The starting design is a nanobody modelled against the helices of a Pseudomonadota transcriptional regulator with an XRE-family HTH domain.

Target sequence: MNIGRAIRLCRTKREASQGAVARQASCSVSYLSMLENNKRDPTLSTLIRVAQALQVPVGLLFFLASEQEDLGPIDEKTAGDLMQSILASLAKPTNATAQTGEQHG

Starting nanobody: QVQLVESGGGLVQPGGSLRLSCAASGRVFEFDQMNWVRQPPGKGLEWVSGIFVFRNWTTYADSVEGRFTIIRDNDKKMVYLQMTSLKTEDTAVYYCARTDVLDPHKIYEGQGTQVTVSS

In silico complex, binder last:
Amino acid sequence: MNIGRAIRLCRTKREASQGAVARQASCSVSYLSMLENNKRDPTLSTLIRVAQALQVPVGLLFFLASEQEDLGPIDEKTAGDLMQSILASLAKPTNATAQTGEQHG
Amino acid sequence: QVQLVESGGGLVQPGGSLRLSCAASGRVFEFDQMNWVRQPPGKGLEWVSGIFVFRNWTTYADSVEGRFTIIRDNDKKMVYLQMTSLKTEDTAVYYCARTDVLDPHKIYEGQGTQVTVSS
């Protein structure tokens, strides 16, 4: 389990500063920095506030922080199928995906 | 923005094999999913396969499972679709697509590559 790396990668993806996330999560910048560097273990409530500030469901944050050993009997195929089902339900392209069928460039 | 460029399409006979490539320019985040989707002639888009970058977790549509393999090369920022046992119904324009796992409604697609399976 590498929660600090998952927090840092999510924050980097959001292009957010540690200061902005810490403020939204009601914690100090130094505390958030220690979390990201695995120098502190967060409380569950702190982790929930950090996940909310990152606009990431806390359950997804835990899943992204997990290592293969943390998944126990869940094999890679089952994990992939679960994640695909989650993503498909949240933003599944429909047969009318004409709005997203155009090329980006 | 990330640009995606597909290549490797062509004309192949039924039962044949073909390997599609997808090159990503720009940054591909560790939490992205890379996908292949296809559009058969006169039909809408059909999801084919996906791979989650950070774990190499793969998933496939039932219609291609056992015949197609999605492969990722982290060092080259490449995603491949190895297709075998091709059928005429696999004829389509194949697109590489990136899904932002943190914002799954954001989908980025390339220009596509034509695969034609015909005698």
């Amino acid at each position: 389990m590498n929660i600090g790396r998952a927090i840092r990668l999510c924050r980097t993806k959001r292009e957010a500063s540690q200061g902005a996330v810490a403020r939204q999560a009601s914690c100090s910048v130094s505390y958030l920095s220690m979390l990201e560097n695995n120098k502190r273990d967060p409380t569950l409530s702190t982790l929930i506030r950090v996940a909310q500030a990152l606009q990431v469901p806390v359950g997804l944050l835990f899943f992204l922080a997990s290592e293969q050993e943390d998944l126990g009997p869940i094999d890679e195929k089952t994990a992939g199928d679960l994640m695909q089902s989650i993503l498909a339900s949240l933003a599944k392209p429909t047969n009318a995906t004409a709005q997203t069928g155009e090329q980006h460039g | 923005q990330v640009q995606l460029v597909e290549s490797g399409g062509g004309l192949v006979q039924p039962g044949g094999s073909l390997r599609l490539s997808c090159a990503a320019s720009g940054r591909v985040f560790e939490f992205d999913q890379m996908n292949w989707v296809r559009q058969p002639p006169g039909k809408g888009l059909e999801w084919v396969s996906g791979i989650f970058v950070f774990r190499n977790w793969t998933t496939y549509a039932d219609s291609v499972e056992g015949r197609f393999t999605i492969i990722r090369d982290n060092d080259k920022k490449m995603v491949y679709l190895q297709m075998t046992s091709l059928k005429t119904e696999d004829t389509a324009v194949y697109y590489c697509a990136r899904t932002d796992v943190l914002d799954p409604h954001k989908i980025y697609e390339g220009q596509g590559t034509q695969v034609t399976v015909s005698s």

Numbering runs sequentially along each chain, not by an antibody scheme. The binder's F31, F52, F54, W57, V101, L102 and P104 cover a largely hydrophobic surface that includes target L9, C10, F63, L64, M83 and L87. Acidic binder residues form salt bridges with target R5, K13, R14 and K77. All structures and outcomes here come from computation, not experiment. Each candidate adds one mutation to the parent sequence, the best design up to that point.

What follows from N35→F, at a binder position that only grazes target Q84? The candidate ranks far lower, and no reliable binding mode emerges. A phenyl ring may be too bulky for this framework site.

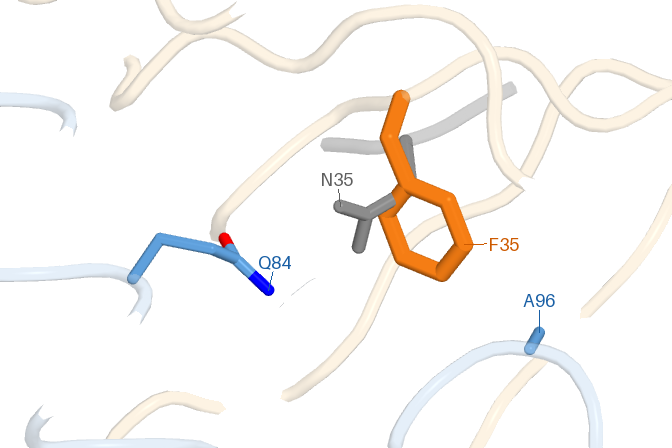
N35→F beside target Q84, with the old side chain gray, the new one orange and target residues blue. Here and below, any dashes link polar atoms that lie close in one sampled model; the text goes by what most predictions agree on, which may be fewer bonds.

Binder R55 hydrogen-bonds to the backbone of target S66, in a loop. How does R55→V fare? The predicted effect is strongly negative, and the complex cannot be modelled with confidence. Valine's short, nonpolar side chain cannot supply that bond, which probably contributes.

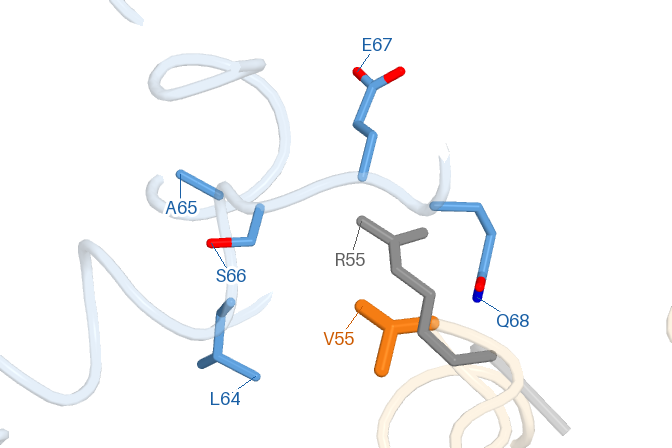
R55→V near target L64, S66 and E67.

Binder F31 rests against target A6, L9, C10 and L64. What does F31→L do? It is expected to enhance affinity and enters the parent sequence. Leucine trades A6 for target K13 as the nanobody shifts, while binder T59 loses its hydrogen bond to target D81 and binder D100 its salt bridge to target K13. These contacts alone do not explain the gain.

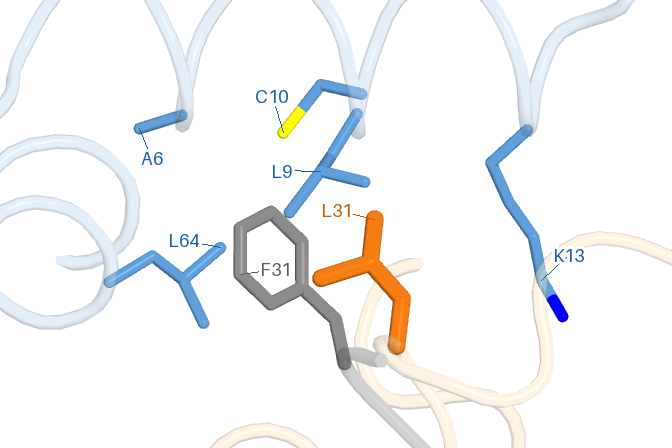
F31→L among target A6, L9, C10, K13 and L64.

What about N56→G, where the binder's asparagine just brushes target E76? This candidate ranks higher and is carried forward. Glycine makes no lasting contact, but its neighbours rearrange: binder F54 moves from target L64 to R5 and L9, and binder F52 leaves target G80 and L87 for L64. Added backbone freedom may let the loop settle more comfortably.

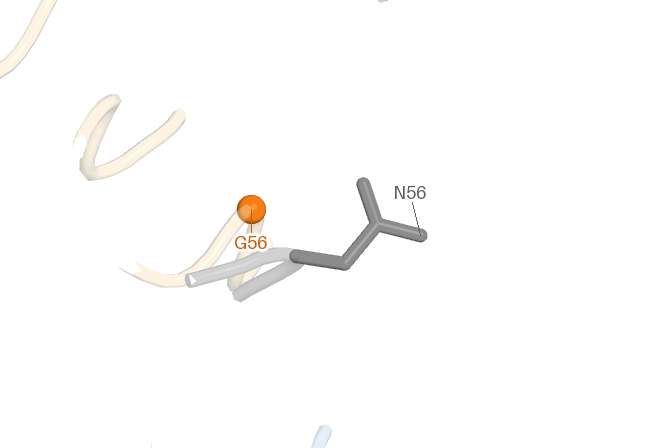
N56→G, with no target residue close enough to be drawn.

Binder T99 has no consistent partner on the target. How does T99→Y compare? It is expected to give a weaker binder. Tyrosine reaches target L87, but binder P104 loses its contact there, so the ring may merely displace existing packing.

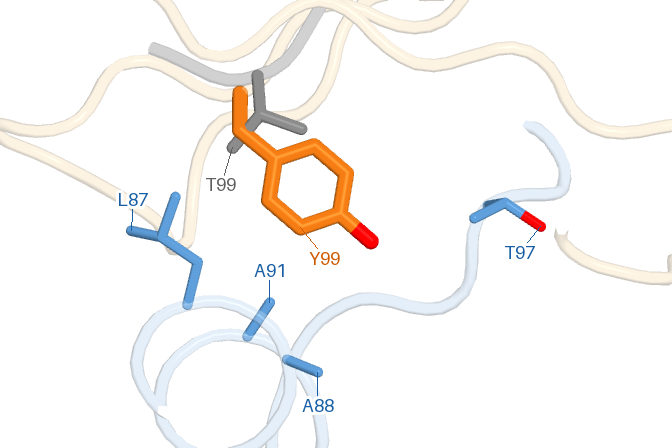
T99→Y near target L87, A88 and A91.

In the current parent sequence, T59 touches target G80 and Q84 and again hydrogen-bonds to D81. What is the effect of T59→N? It is predicted to be damaging. Asparagine lies against G80 and bonds to its backbone, giving up D81 and Q84. New contacts from binder D100, L102 and H105 apparently do not compensate.

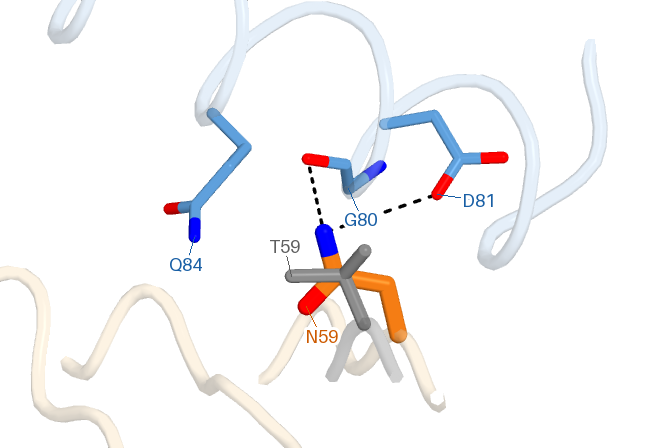
T59→N beside target G80, D81 and Q84.

Binder W57 spans target F63, L71, E76, A79 and G80. Where does W57→F rank? It ranks lower. Phenylalanine meets the same residues, but binder F52 changes partners and binder T59 loses its bond to target D81. The smaller ring probably fills this site less completely.

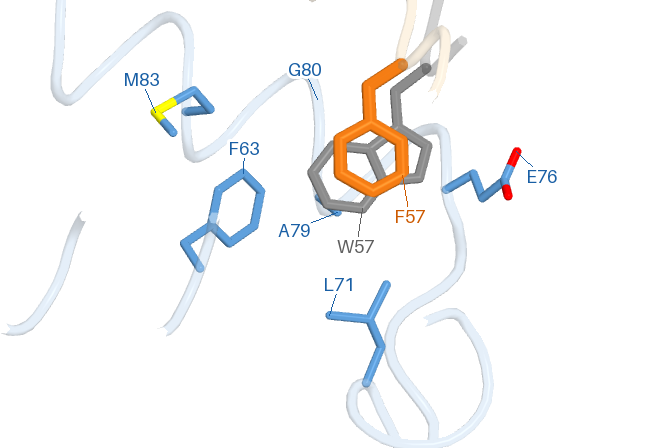
W57→F among target F63, L71, E76, A79 and G80.

How does R55→H turn out, given that the binder's arginine bonds to the target's S66 backbone and leans on E67? It is expected to reduce affinity. Histidine bonds instead to the backbone of target F63 and L64, and binder V28 loses a backbone bond to target K13. Arginine's long reach to the target loop seems to matter more than hydrogen bonding as such.

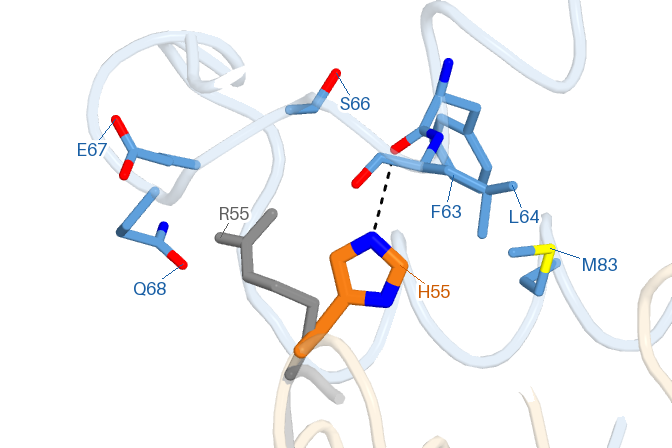
R55→H near target F63, L64, S66 and E67.

What if W57→I puts a branched side chain in place of the binder's ring against target F63, L71 and their neighbours? The mutation is predicted to be highly damaging, leaving the nanobody's placement uncertain. Isoleucine presumably cannot cover the area that a broad, flat indole does.

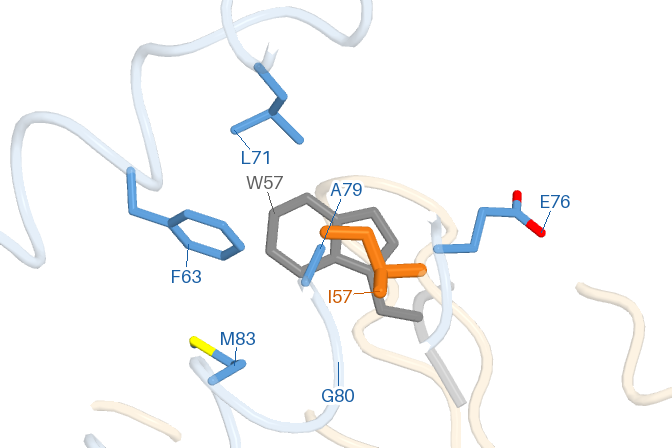
W57→I among target F63, L71, E76, A79 and G80.

Binder F52 now sits against target L64 and M83. What comes of F52→W? A much weaker binder is expected, and no convincing complex forms in the model. The space between these helical residues may be too tight for tryptophan.

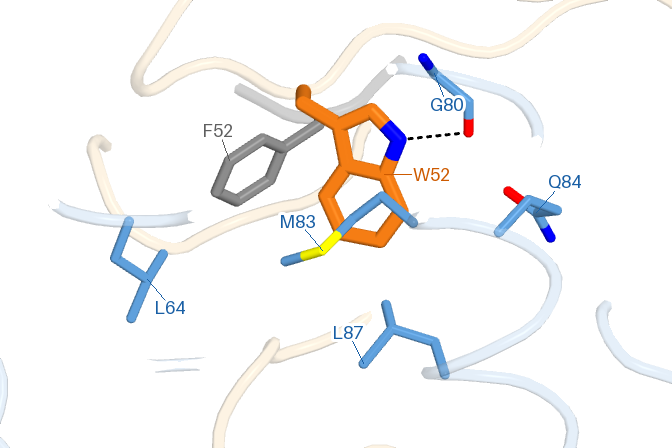
F52→W near target L64, M83, Q84 and L87.

Binder F54 lies on target R5 and L9. What does F54→D bring? The predicted effect is positive, and the mutation joins the parent sequence. Aspartate forms a salt bridge with R5, and the backbone of binder L102 gains a hydrogen bond to target R14. A complementary charge likely suits R5 better than a nonpolar ring does.

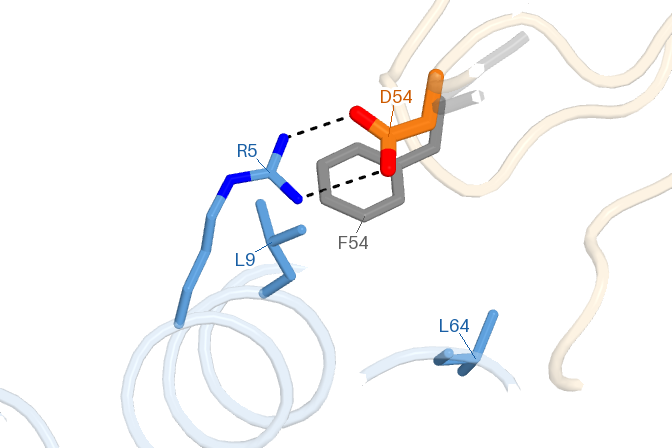
F54→D beside target R5, L9 and L64.

What happens when R55→P replaces the binder side chain that bonds to the target's S66 backbone? The candidate ranks far lower, with no dependable docking arrangement. Proline cannot donate that hydrogen bond and may also distort the binder's loop.

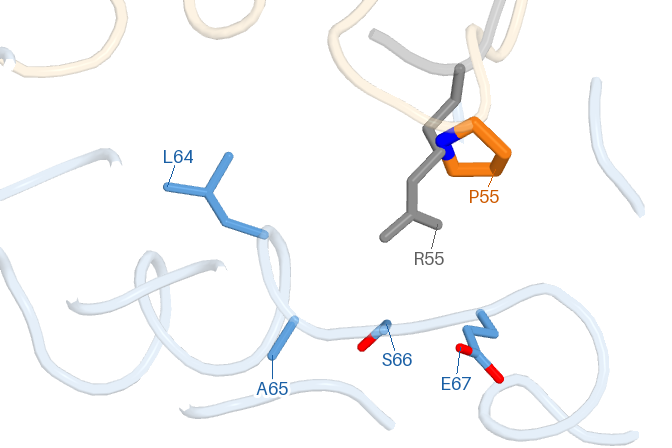
R55→P near target L64, A65, S66 and E67.

With D54 in the binder, W57 still covers target F63, L71, E76, A79 and G80. How does W57→F fare in this setting? It is expected to reduce affinity sharply. Phenylalanine no longer reaches G80, although binder F52 picks up target F63 and binder R27 bonds to target K13. Incomplete filling of the site is again the likely cause.

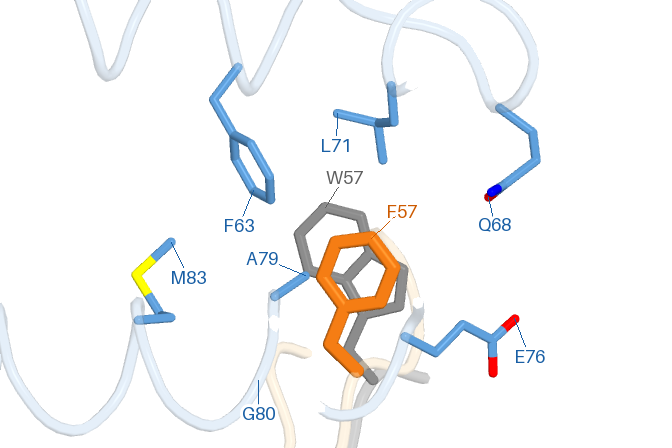
W57→F among target F63, L71, A79, G80 and M83.

Binder L31 contacts target L9, C10, K13 and L64. What does L31→Y change? It is predicted to be tolerated, ranking about level, so leucine stays. Tyrosine keeps those partners and adds target A6. Since it matches leucine, bulk alone is unlikely to explain phenylalanine's earlier showing.

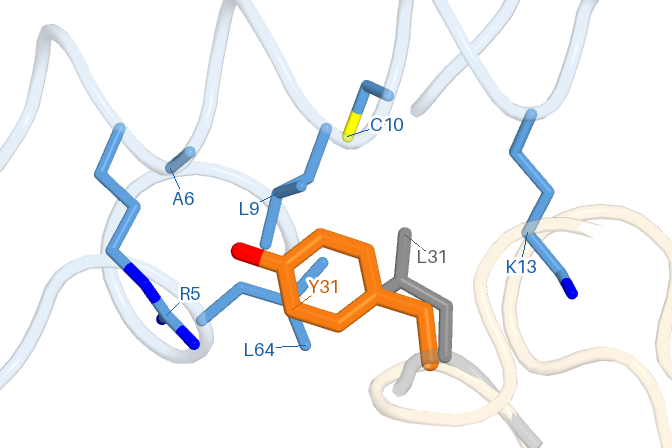
L31→Y among target A6, L9, C10, K13 and L64.

Binder L102 nestles against target C10, K13, R14 and V56, with a backbone hydrogen bond to R14. How does L102→V compare? The predicted effect is neutral, and the parent sequence is retained. Valine loses the packing against R14 but preserves the bond and the other contacts, which may be enough. Binder R27 and V28 also gain contacts.

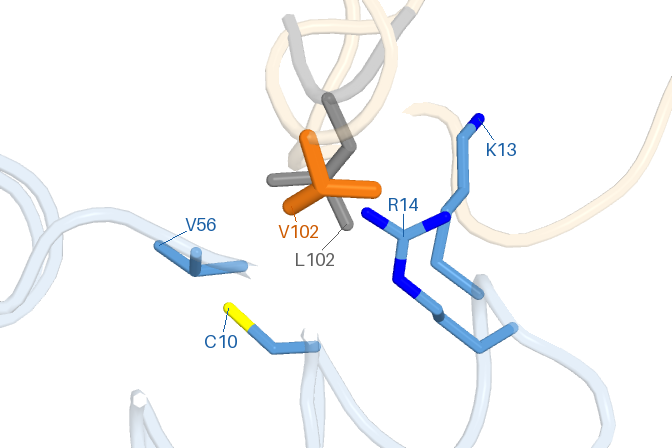
L102→V beside target C10, K13, R14 and V56.

Binder Q33 hydrogen-bonds to target Q84 and touches L87. What results from Q33→Y? The candidate is expected to be a weaker binder. Tyrosine lies across target M83, Q84 and L87, but the Q84 bond disappears, as does the one from binder T59 to target D81. Extra packing seems a poor exchange for these polar links.

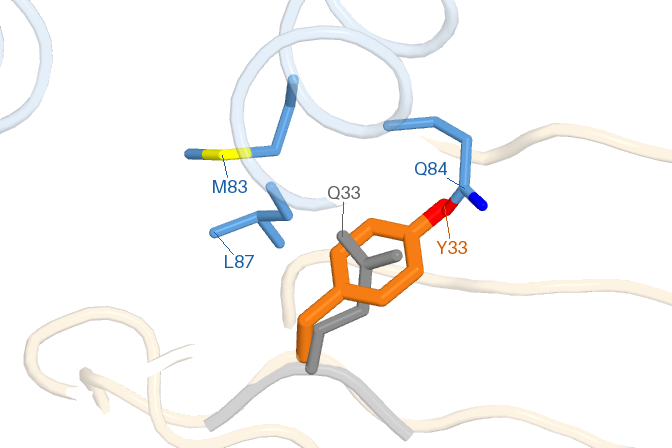
Q33→Y near target M83, Q84 and L87.

And Q33→V, which replaces the same binder glutamine facing target Q84 and L87? The predicted effect is negative. Valine retains only L87, and the same hydrogen bonds are lost. That both a large and a small replacement fall short suggests that glutamine's amide is what counts.

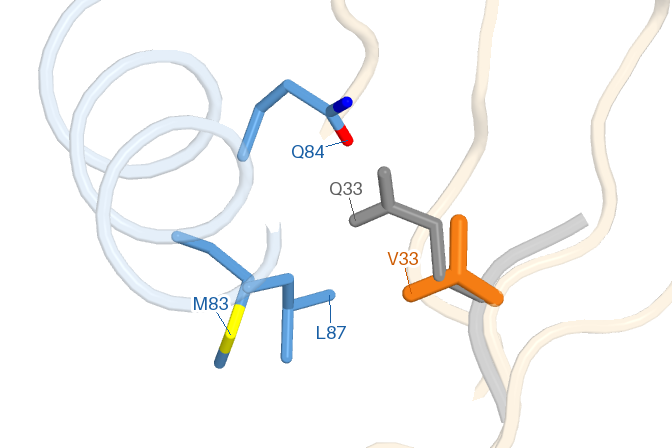
Q33→V near target M83, Q84 and L87.

What does F52→L do to the binder's hold on target L64 and M83? It is expected to reduce affinity greatly. Leucine touches M83 alone. Taken with the tryptophan result, this suggests that phenylalanine has the size and shape to bridge both residues without crowding them.

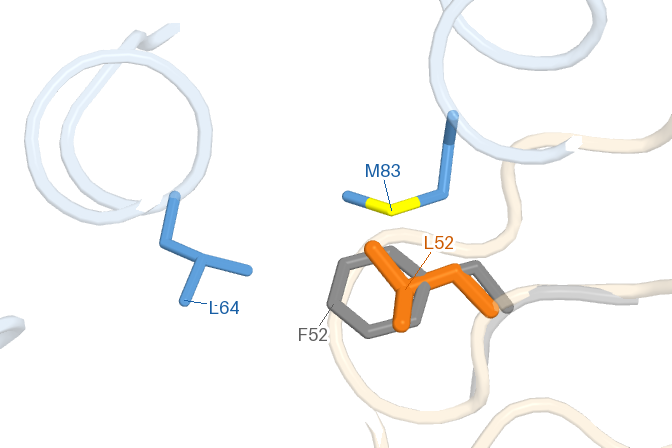
F52→L beside target L64 and M83.

The best design in the series carries F31→L, F54→D and N56→G. It ranks far higher than the start, and its interface is predicted with confidence.

Its sequence: QVQLVESGGGLVQPGGSLRLSCAASGRVFELDQMNWVRQPPGKGLEWVSGIFVDRGWTTYADSVEGRFTIIRDNDKKMVYLQMTSLKTEDTAVYYCARTDVLDPHKIYEGQGTQVTVSS

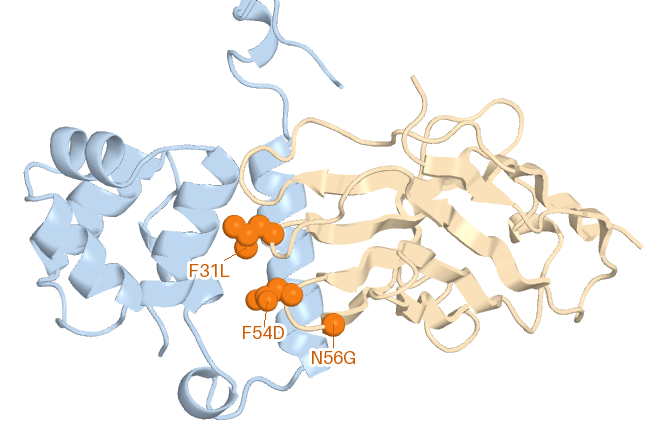
The final complex, with the target pale blue, the binder pale orange and the side chains that differ from the start as orange spheres.

For this target, the predictions favor a closely fitted hydrophobic center with specific polar contacts around it. The binder does best with tryptophan at 57 against target F63, L71 and A79, and phenylalanine at 52 across target L64 and M83. Binder R55, Q33 and T59 supply the preferred hydrogen bonds, to the target's S66 backbone, Q84 and D81 respectively. Aspartate is favored at binder position 54, opposite target R5, and glycine at 56, probably for loop flexibility. There is more latitude near target C10 and K13, where binder position 31 accepts leucine or tyrosine and 102 accepts leucine or valine.

The predictions argue against adding large rings at binder positions 35 or 99, shrinking W57, making F52 larger or smaller, or giving up the hydrogen bonds at 33, 55 and 59, even when the replacement makes new contacts.